Designing a minibinder against FlgB

The target is the flagellar basal body rod protein FlgB from Burkholderiales.

Target sequence: MSDIIPMTTVGLVGLALDAAEARHRAIAHNIANAGTPGFRPLRADFQAHLAQARQELAGAADGASGISASTPSGDAGAILARYRAGLDRLVTRGDGPVALDAEVAGLSENTLQLQALVKALNRHFSILNIAVTEGKR

Starting minibinder sequence: MKRRRRRRLLRRIPRLLRRAERLIRRLARIVRRIESGEISPSEEVLEELEEIMGSVRSVTESVQVVVERLERADSE

Predicted starting complex, target first:
């Protein structure tokens, strides 16, 4: 774990936060329509999308190391922009009526995911801030 | 009486969910600004992320409580 959480990792966390925001909106919409006859709940499942983004970012980093790191952040930025643009297409309609208990459970799960992302990011930057301070001595 | 209490609880849920949405949007925006280099991830910024996250958790817990009260009232 020797310091290889670069800006591509921060970008991936940002993408995951954007996905969590979209999931929150879908859940809020479902809850608002729990009593609406015929309403089919929105579904927002980004796990495969985020996994694919991670794999593509990892592949770009490997390819860039063969020549120069002069464009790794540029390539990563384009990849992240593409995956961000894809989030809305992954919001679909599910089966059956809204199950309010299931929506509240999803809300709790999404909040735990957000918390894990924030804690990971803070841990990463806290370690980097310490290393910079030690280097200045 | 049950009808008025139920209506009051139902109006709280959308307000809580909108508050959580705004907080999540703030989180995402701060992280994007760090990613772009617009702001540095200083200790103050990292602390702000934790404070926003604590508020998201608090609001989410409030939604859970309100839904539990609604379900209890409906079953009684």
């Amino acid at each position: 774990m020797s310091d290889i959480i670069p800006m591509t990792t921060v970008g991936l966390v940002g993408l995951a936060l954007d996905a969590a925001e979209a999931r929150h909106r879908a859940i809020a919409h479902n809850i608002a329509n729990a009593g609406t006859p015929g309403f089919r709940p929105l579904r927002a499942d980004f796990q495969a999308h985020l996994a694919q983004a991670r794999q593509e970012l990892a592949g770009a980093a490997d390819g860039a190391s063969g020549i120069s790191a002069s464009t790794p952040s540029g390539d990563a930025g384009a990849i992240l922009a593409r995956y961000r643009a894809g989030l809305d297409r992954l919001v679909t309609r599910g089966d059956g009526p809204v199950a309010l208990d299931a929506e509240v459970a999803g809300l709790s799960e999404n909040t735990l995911q957000l918390q894990a992302l924030v804690k990971a990011l803070n841990r990463h930057f806290s370690i980097l801030n310490i290393a910079v301070t030690e280097g200045k001595r | 009486m049950k009808r008025r209490r139920r209506r009051r609880l139902l109006r709280r849920i959308p307000r809580l969910l909108r508050r959580a949405e705004r907080l999540i949007r703030r989180l995402a925006r701060i992280v994007r600004r760090i990613e772009s280099g617009e702001i540095s991830p200083s200790e103050e910024v990292l602390e702000e992320l934790e404070e926003i996250m604590g508020s998201v958790r608090s609001v989410t817990e409030s939604v859970q409580v309100v839904v539990e009260r609604l379900e209890r009232a409906d079953s009684e």

Every structure and every conclusion about binding here comes from computational prediction, not from measurement.

The first design puts tryptophan in place of Met53, in the binder's second helix, and predicted affinity decreases. Methionine lies against the target's Leu114, Gln115 and Val118. Tryptophan loses Val118, and the binder's Arg57 loses its hydrogen bond to Gln115. A rigid double ring probably follows this surface less well than a flexible chain does. Met53 stays.

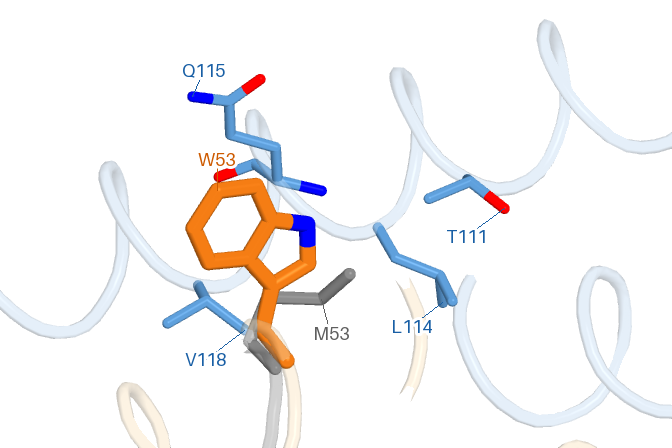
Tryptophan (orange) in place of Met53 (gray), with the target's Thr111, Leu114, Gln115 and Val118 in blue. In every panel, a dashed line is a polar contact in that particular model; a bond that most other predictions lack is treated as absent in the text.

With aspartate in place of Glu43, also in the second helix, predicted affinity is about the same. Glutamate only grazes the target's Asn129, whereas aspartate forms a hydrogen bond with it. Meanwhile the bond from the binder's Arg57 to the target's Gln115 disappears. A new hydrogen bond does not guarantee a net gain, and the starting sequence remains the best design so far.

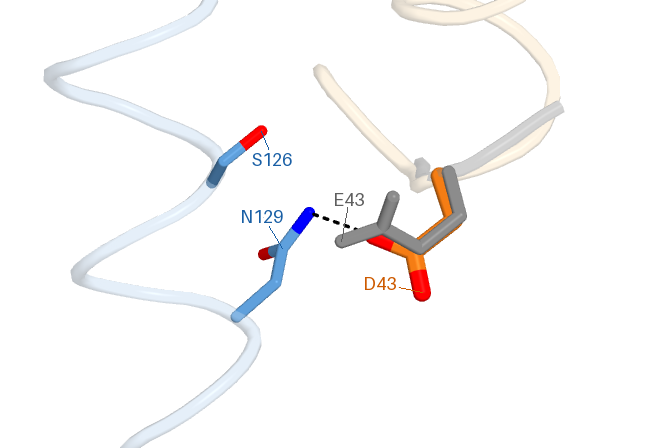
Aspartate in place of Glu43, with the target's Ser126 and Asn129.

Leucine in place of Ile24, in the binder's first helix, gives a lower predicted affinity. Isoleucine touches the target's Glu21, His24 and Leu114, but leucine misses Glu21. The salt bridge from the binder's Arg25 to that glutamate is also lost. The two side chains are isomers, so shape is the likely issue, and isoleucine is kept.

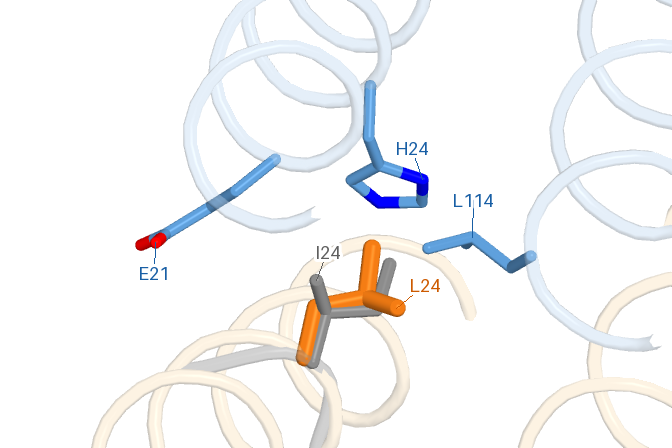
Leucine in place of Ile24, with the target's Glu21, His24 and Leu114.

The next design combines leucine in place of Ile13, valine in place of Ile24 and glutamine in place of Glu35, all in the first helix. Predicted affinity is far lower. The complex cannot be modelled reliably, so the new contacts are unknown. Valine shortens a well-seated side chain, and glutamine removes the charge that pairs with the target's Arg84, while Ile13 hardly meets the target. No single replacement can be blamed, and none is kept.

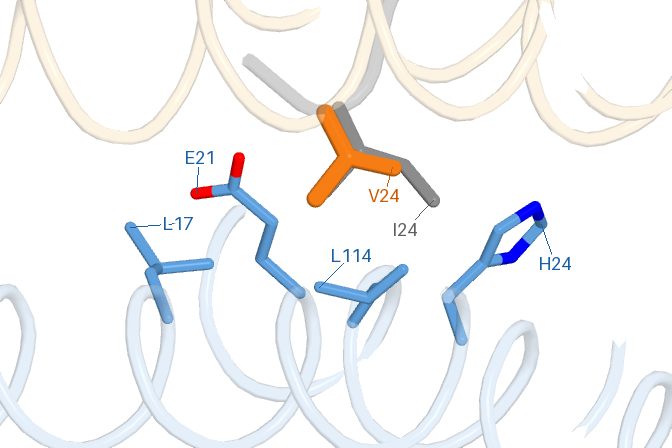
Valine in place of Ile24, with the target's Leu17, Glu21, His24 and Leu114.

Aspartate in place of Glu71, near the end of the second helix, leaves predicted affinity essentially unchanged. Glutamate brushes the target's Leu100 and Asp101, while the shorter aspartate makes no lasting contact. The binder's Gln64 and Val67 lose touch with the target's Val104 and Leu100, respectively, at little apparent cost. The replacement is not adopted.

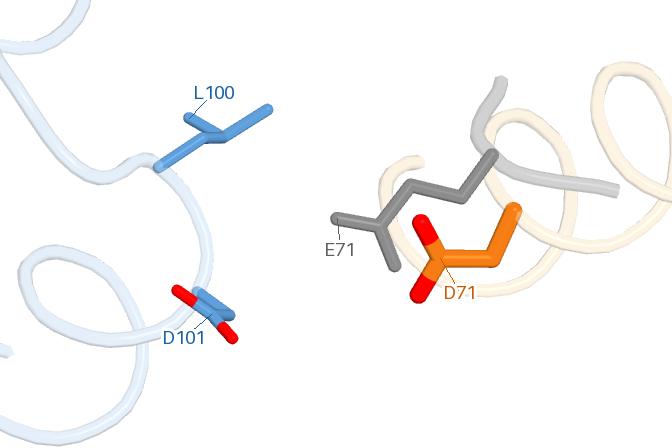
Aspartate in place of Glu71, with the target's Leu100 and Asp101.

Predicted affinity also holds steady with arginine in place of Glu50, in the second helix. Both residues rest against the target's Asn122 and hydrogen-bond to it, although the binder's Leu46 now loses its backbone bond to that residue. An asparagine amide can both donate and accept hydrogen bonds, which may explain why either charge is tolerated. Glu50 is retained.

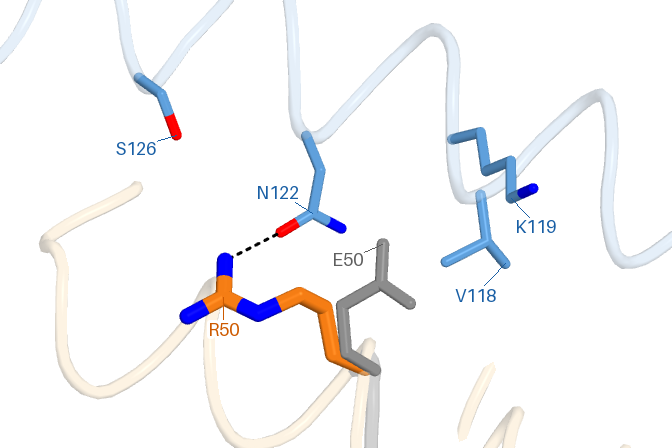
Arginine in place of Glu50, with the target's Val118, Lys119, Asn122 and Ser126.

Another design has glutamate in place of Leu49, leucine in place of Val56 and phenylalanine in place of Val63. Predicted affinity decreases sharply, and no trustworthy binding arrangement emerges. Of these second-helix residues, only Val63 makes firm contact, with the target's Leu107. Added charge at 49 or added bulk at 56 and 63 could disturb the interface or the binder's own fold, but the effects cannot be separated. All three are discarded.

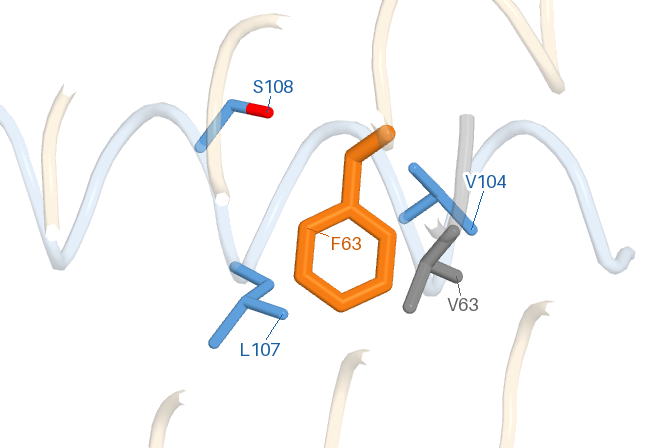
Phenylalanine in place of Val63, with the target's Val104, Leu107 and Ser108.

When the first helix carries tryptophan in place of Ile13, predicted affinity is much lower. Isoleucine just reaches the target's Ile31, tryptophan finds no consistent partner, and the binder's Gln64 loses contact with the target's Val104. These small differences do not explain so large a decrease. The starting sequence is still the best design so far.

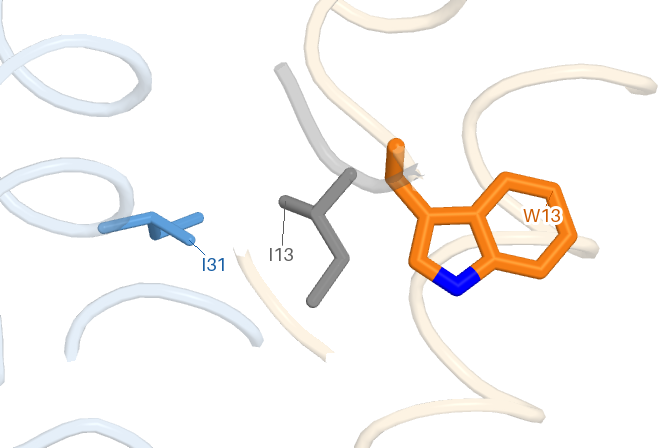
Tryptophan in place of Ile13, with the target's Ile31.

Now take phenylalanine in place of Arg25, leucine in place of Glu35 and methionine in place of Glu43. Predicted affinity decreases greatly. Leu35 lies against the target's Val10 and Gly11, and Met43 against its Asn129, but the salt bridges from position 25 to the target's Glu21 and from position 35 to its Arg84 are gone. The binder's Arg32 picks up the target's Glu21. Nonpolar contact seems a poor trade for the original charge pairs, though no replacement is tested alone. The set is dropped.

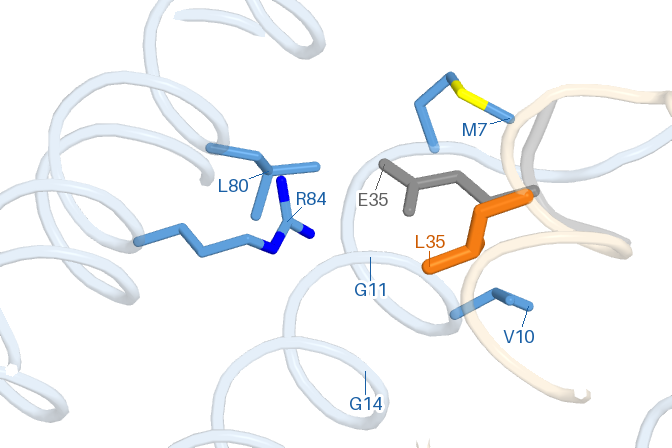
Leucine in place of Glu35, with the target's Val10, Gly11 and Arg84 among the surrounding residues.

Asparagine in place of Gln64, in the second helix, makes little difference to predicted affinity. The shorter amide keeps the hydrogen bond to the target's Ser108 but no longer reaches Val104. Far away, the binder's Pro41 loses its backbone bond to the target's Asn129. Either amide appears adequate, and Gln64 stays.

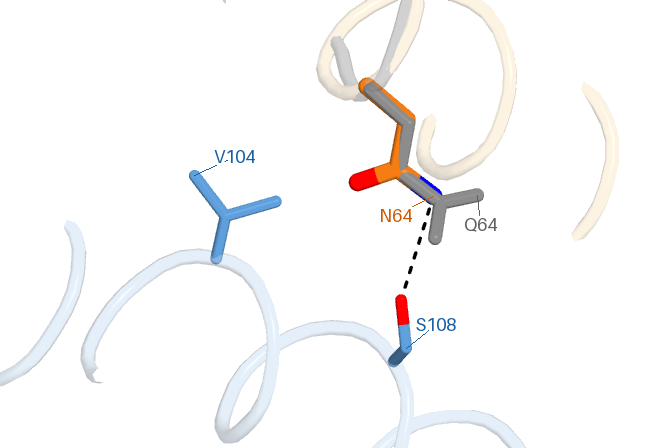
Asparagine in place of Gln64, with the target's Val104 and Ser108.

With glutamate in place of the binder's Leu17, in the first helix, predicted affinity is lower. Leucine nestles among the target's Ala28, Ile31 and Leu107, and its backbone hydrogen-bonds to His24. Glutamate still bonds to His24 and touches Ala28, but abandons the two larger hydrophobic partners. This patch probably suits a nonpolar side chain better than a charged one, and leucine is retained.

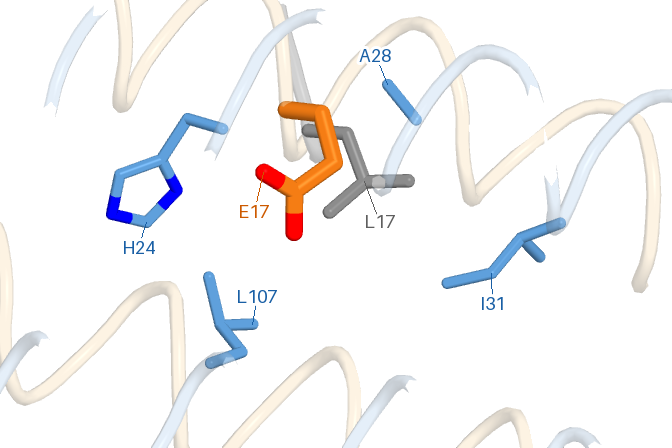
Glutamate in place of the binder's Leu17, with the target's His24, Ala28, Ile31 and Leu107.

One helical turn along, aspartate in place of the binder's Glu21 produces no clear change in predicted affinity. The original glutamate lies against the target's His24 and Arg25, close to the like charge of the target's own Glu21. Aspartate loses the Arg25 contact and leaves the two negative charges near each other. It is not carried forward.

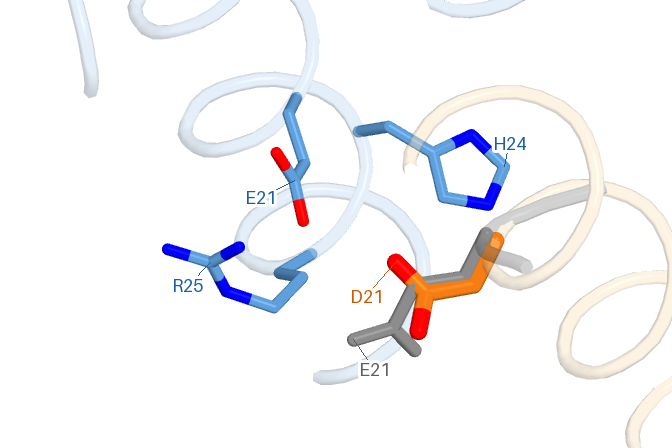
Aspartate in place of the binder's Glu21, with the target's Glu21, His24 and Arg25.

With leucine in place of the binder's Glu21, predicted affinity increases. Leucine keeps the contacts with the target's His24 and Arg25 without bringing a negative charge near its Glu21. Relief of repulsion is a plausible reason, and it fits the lack of benefit from aspartate. The gain comes despite the binder's Arg57 losing its hydrogen bond to the target's Gln115. This becomes the best design so far, and Leu21 is carried forward.

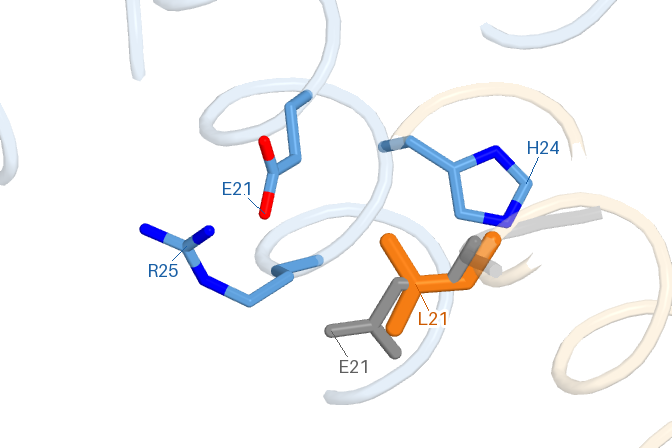
Leucine in place of the binder's Glu21, with the target's Glu21, His24 and Arg25.

On this background, lysine in place of the binder's Leu17 makes predicted affinity far lower. No dependable model of the complex is obtained, so lysine's contacts are unknown. Both charges have now fared worse than leucine, which suggests that the patch formed by the target's Ala28, Ile31 and Leu107 needs a hydrophobic partner. Leu17 stays.

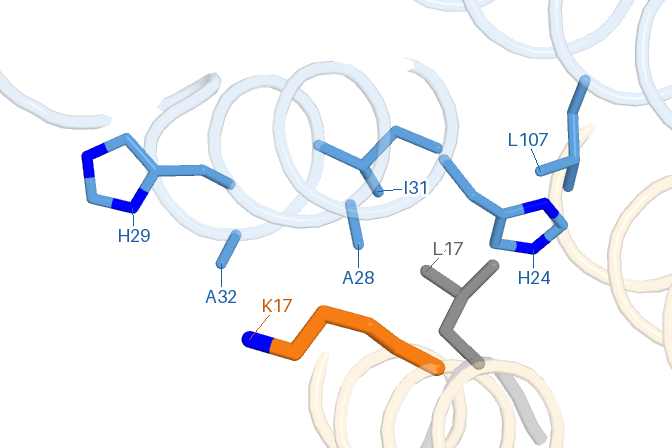
Lysine in place of the binder's Leu17, with target residues including His24, Ala28, Ile31 and Leu107.

Tyrosine in place of Arg57, in the second helix, brings a large decrease in predicted affinity. In the best design so far, arginine only skims the target's Thr111 and Gln115. Tyrosine presses against Gln115, but the binder settles differently: its Leu17 loses the target's Ile31 and the backbone bond to His24, and its Ile24 loses His24 too. Despite some new contacts, accommodating the ring may unseat the first helix. Arginine is kept.

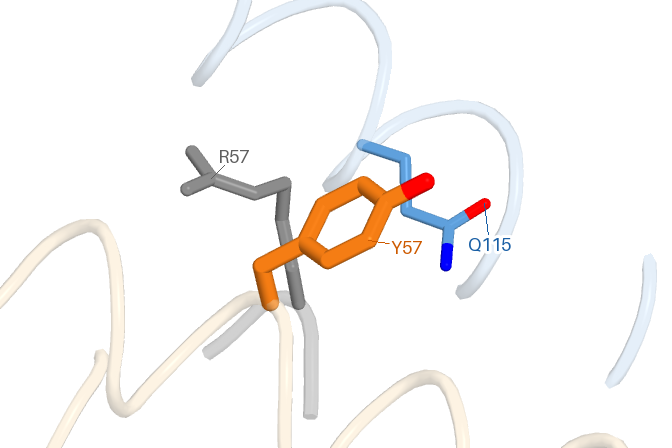
Tyrosine in place of Arg57, with the target's Gln115 and the earlier binder superimposed on this design's pose.

Predicted affinity is much lower with glutamine in place of Met53, and the binder's position on the target becomes uncertain. Glutamine is about as long as methionine, but would bring a polar amide toward the target's Leu114 and Val118. Taken with the tryptophan design, this suggests that the site needs both nonpolar character and a slender shape. Methionine remains.

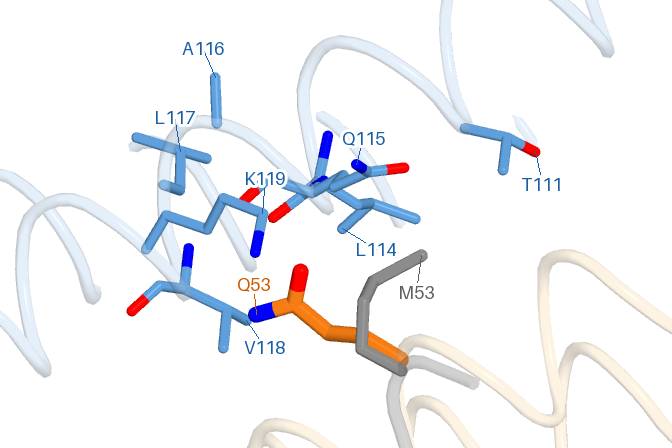
Glutamine in place of Met53, superimposed on the earlier design's pose, with target residues including Leu114, Gln115 and Val118.

Aspartate in place of Thr60, in the second helix, gives a higher predicted affinity. Threonine touches the target's Leu107 and hydrogen-bonds to its Thr111. Aspartate leaves Leu107, stays against Thr111, and gains contact and a hydrogen bond with Ser108. A carboxylate is a good acceptor for a serine hydroxyl, which may contribute to the gain. Asp60 joins Leu21 in the best design so far.

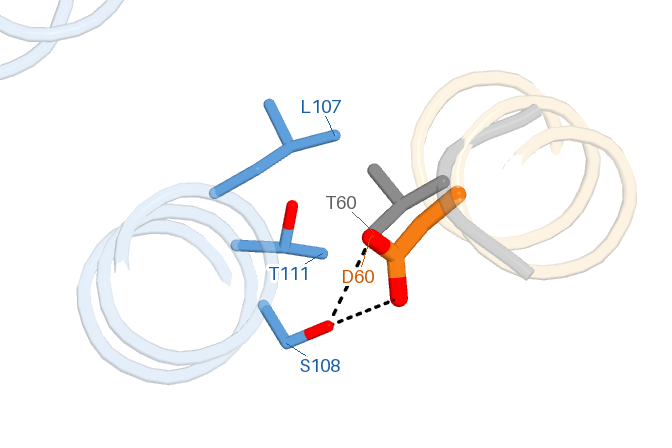
Aspartate in place of Thr60, with the target's Leu107, Ser108 and Thr111.

The next design brings together methionine in place of Pro14, aspartate in place of Glu43 and tyrosine in place of Val67. Predicted affinity increases. In the first helix, proline has no regular partner, whereas methionine reaches the target's Ala28, Ile31 and Ala32 and is generally better suited to a helix. In the second, valine touches only the target's Val104, while tyrosine also covers Leu100 and Asp101. Asp43 again bonds to the target's Asn129. It made little difference alone earlier, so the broader coverage at 14 and 67 is the likelier source of the gain, though neither is isolated. All three enter the best design so far.

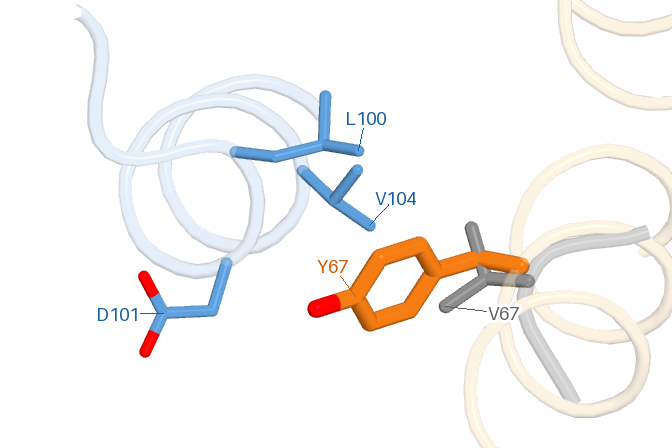
Tyrosine in place of Val67, with the target's Leu100, Asp101 and Val104.

With glutamine in place of Glu50, serine in place of Arg57 and serine in place of Asp60, predicted affinity is about the same. Gln50 touches the target's Asn122 without the former hydrogen bond. Ser57 gives up the target's Gln115 and merely grazes Thr111, while Ser60 hydrogen-bonds to Thr111 instead of Ser108. These polar positions seem to allow alternatives, although gains and losses could be cancelling. The replacements are not kept.

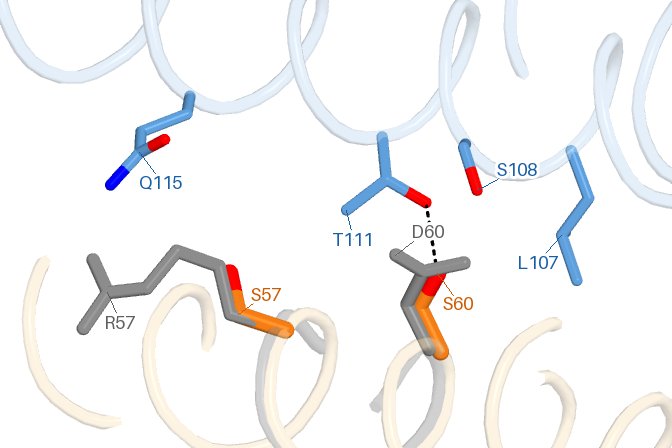
Serine in place of both Asp60 and Arg57, with the target's Leu107, Ser108, Thr111 and Gln115.

The best design overall carries Met14, Leu21, Asp43, Asp60 and Tyr67. Its predicted affinity is far higher than that of the starting sequence, and its interface is modelled with confidence.

Final sequence: MKRRRRRRLLRRIMRLLRRALRLIRRLARIVRRIESGEISPSDEVLEELEEIMGSVRSVDESVQVVYERLERADSE

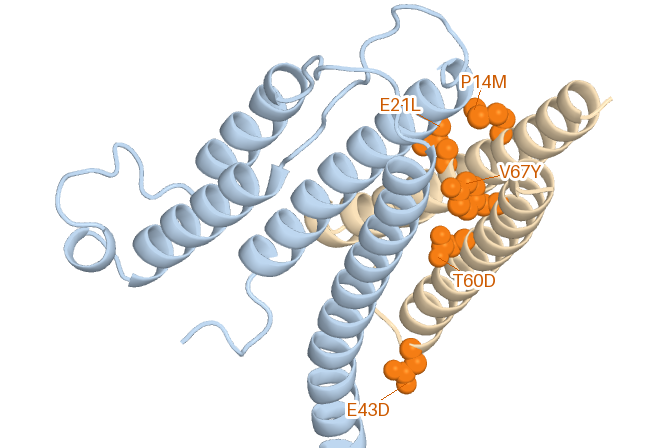
The final complex, with the target in pale blue, the binder in pale orange and the side chains that differ from the start as orange spheres.

Against FlgB, the predictions favor two helices with well-fitted nonpolar side chains. The binder needs leucine at 17 for the target's Ala28 and Leu107, isoleucine at 24 for its His24 and Leu114, and a slender hydrophobic residue such as methionine at 53 for its Leu114 and Val118. At position 21, leucine does better than an acid beside the target's Glu21. Methionine at 14 and tyrosine at 67, favored as part of one combination, broaden the contact surface.

Among polar contacts, the predictions favor aspartate over threonine at 60, facing the target's Ser108 and Thr111, with serine tolerated in combination. Positions 43, 50 and 64 accept more than one polar residue. The binder's Arg25 and Glu35 appear worth keeping for their salt bridges to the target's Glu21 and Arg84, though neither was replaced alone. The predictions disfavor either charge at 17, glutamine at 53, leucine at 24, and the bulky aromatic rings tried at 13, 53 and 57.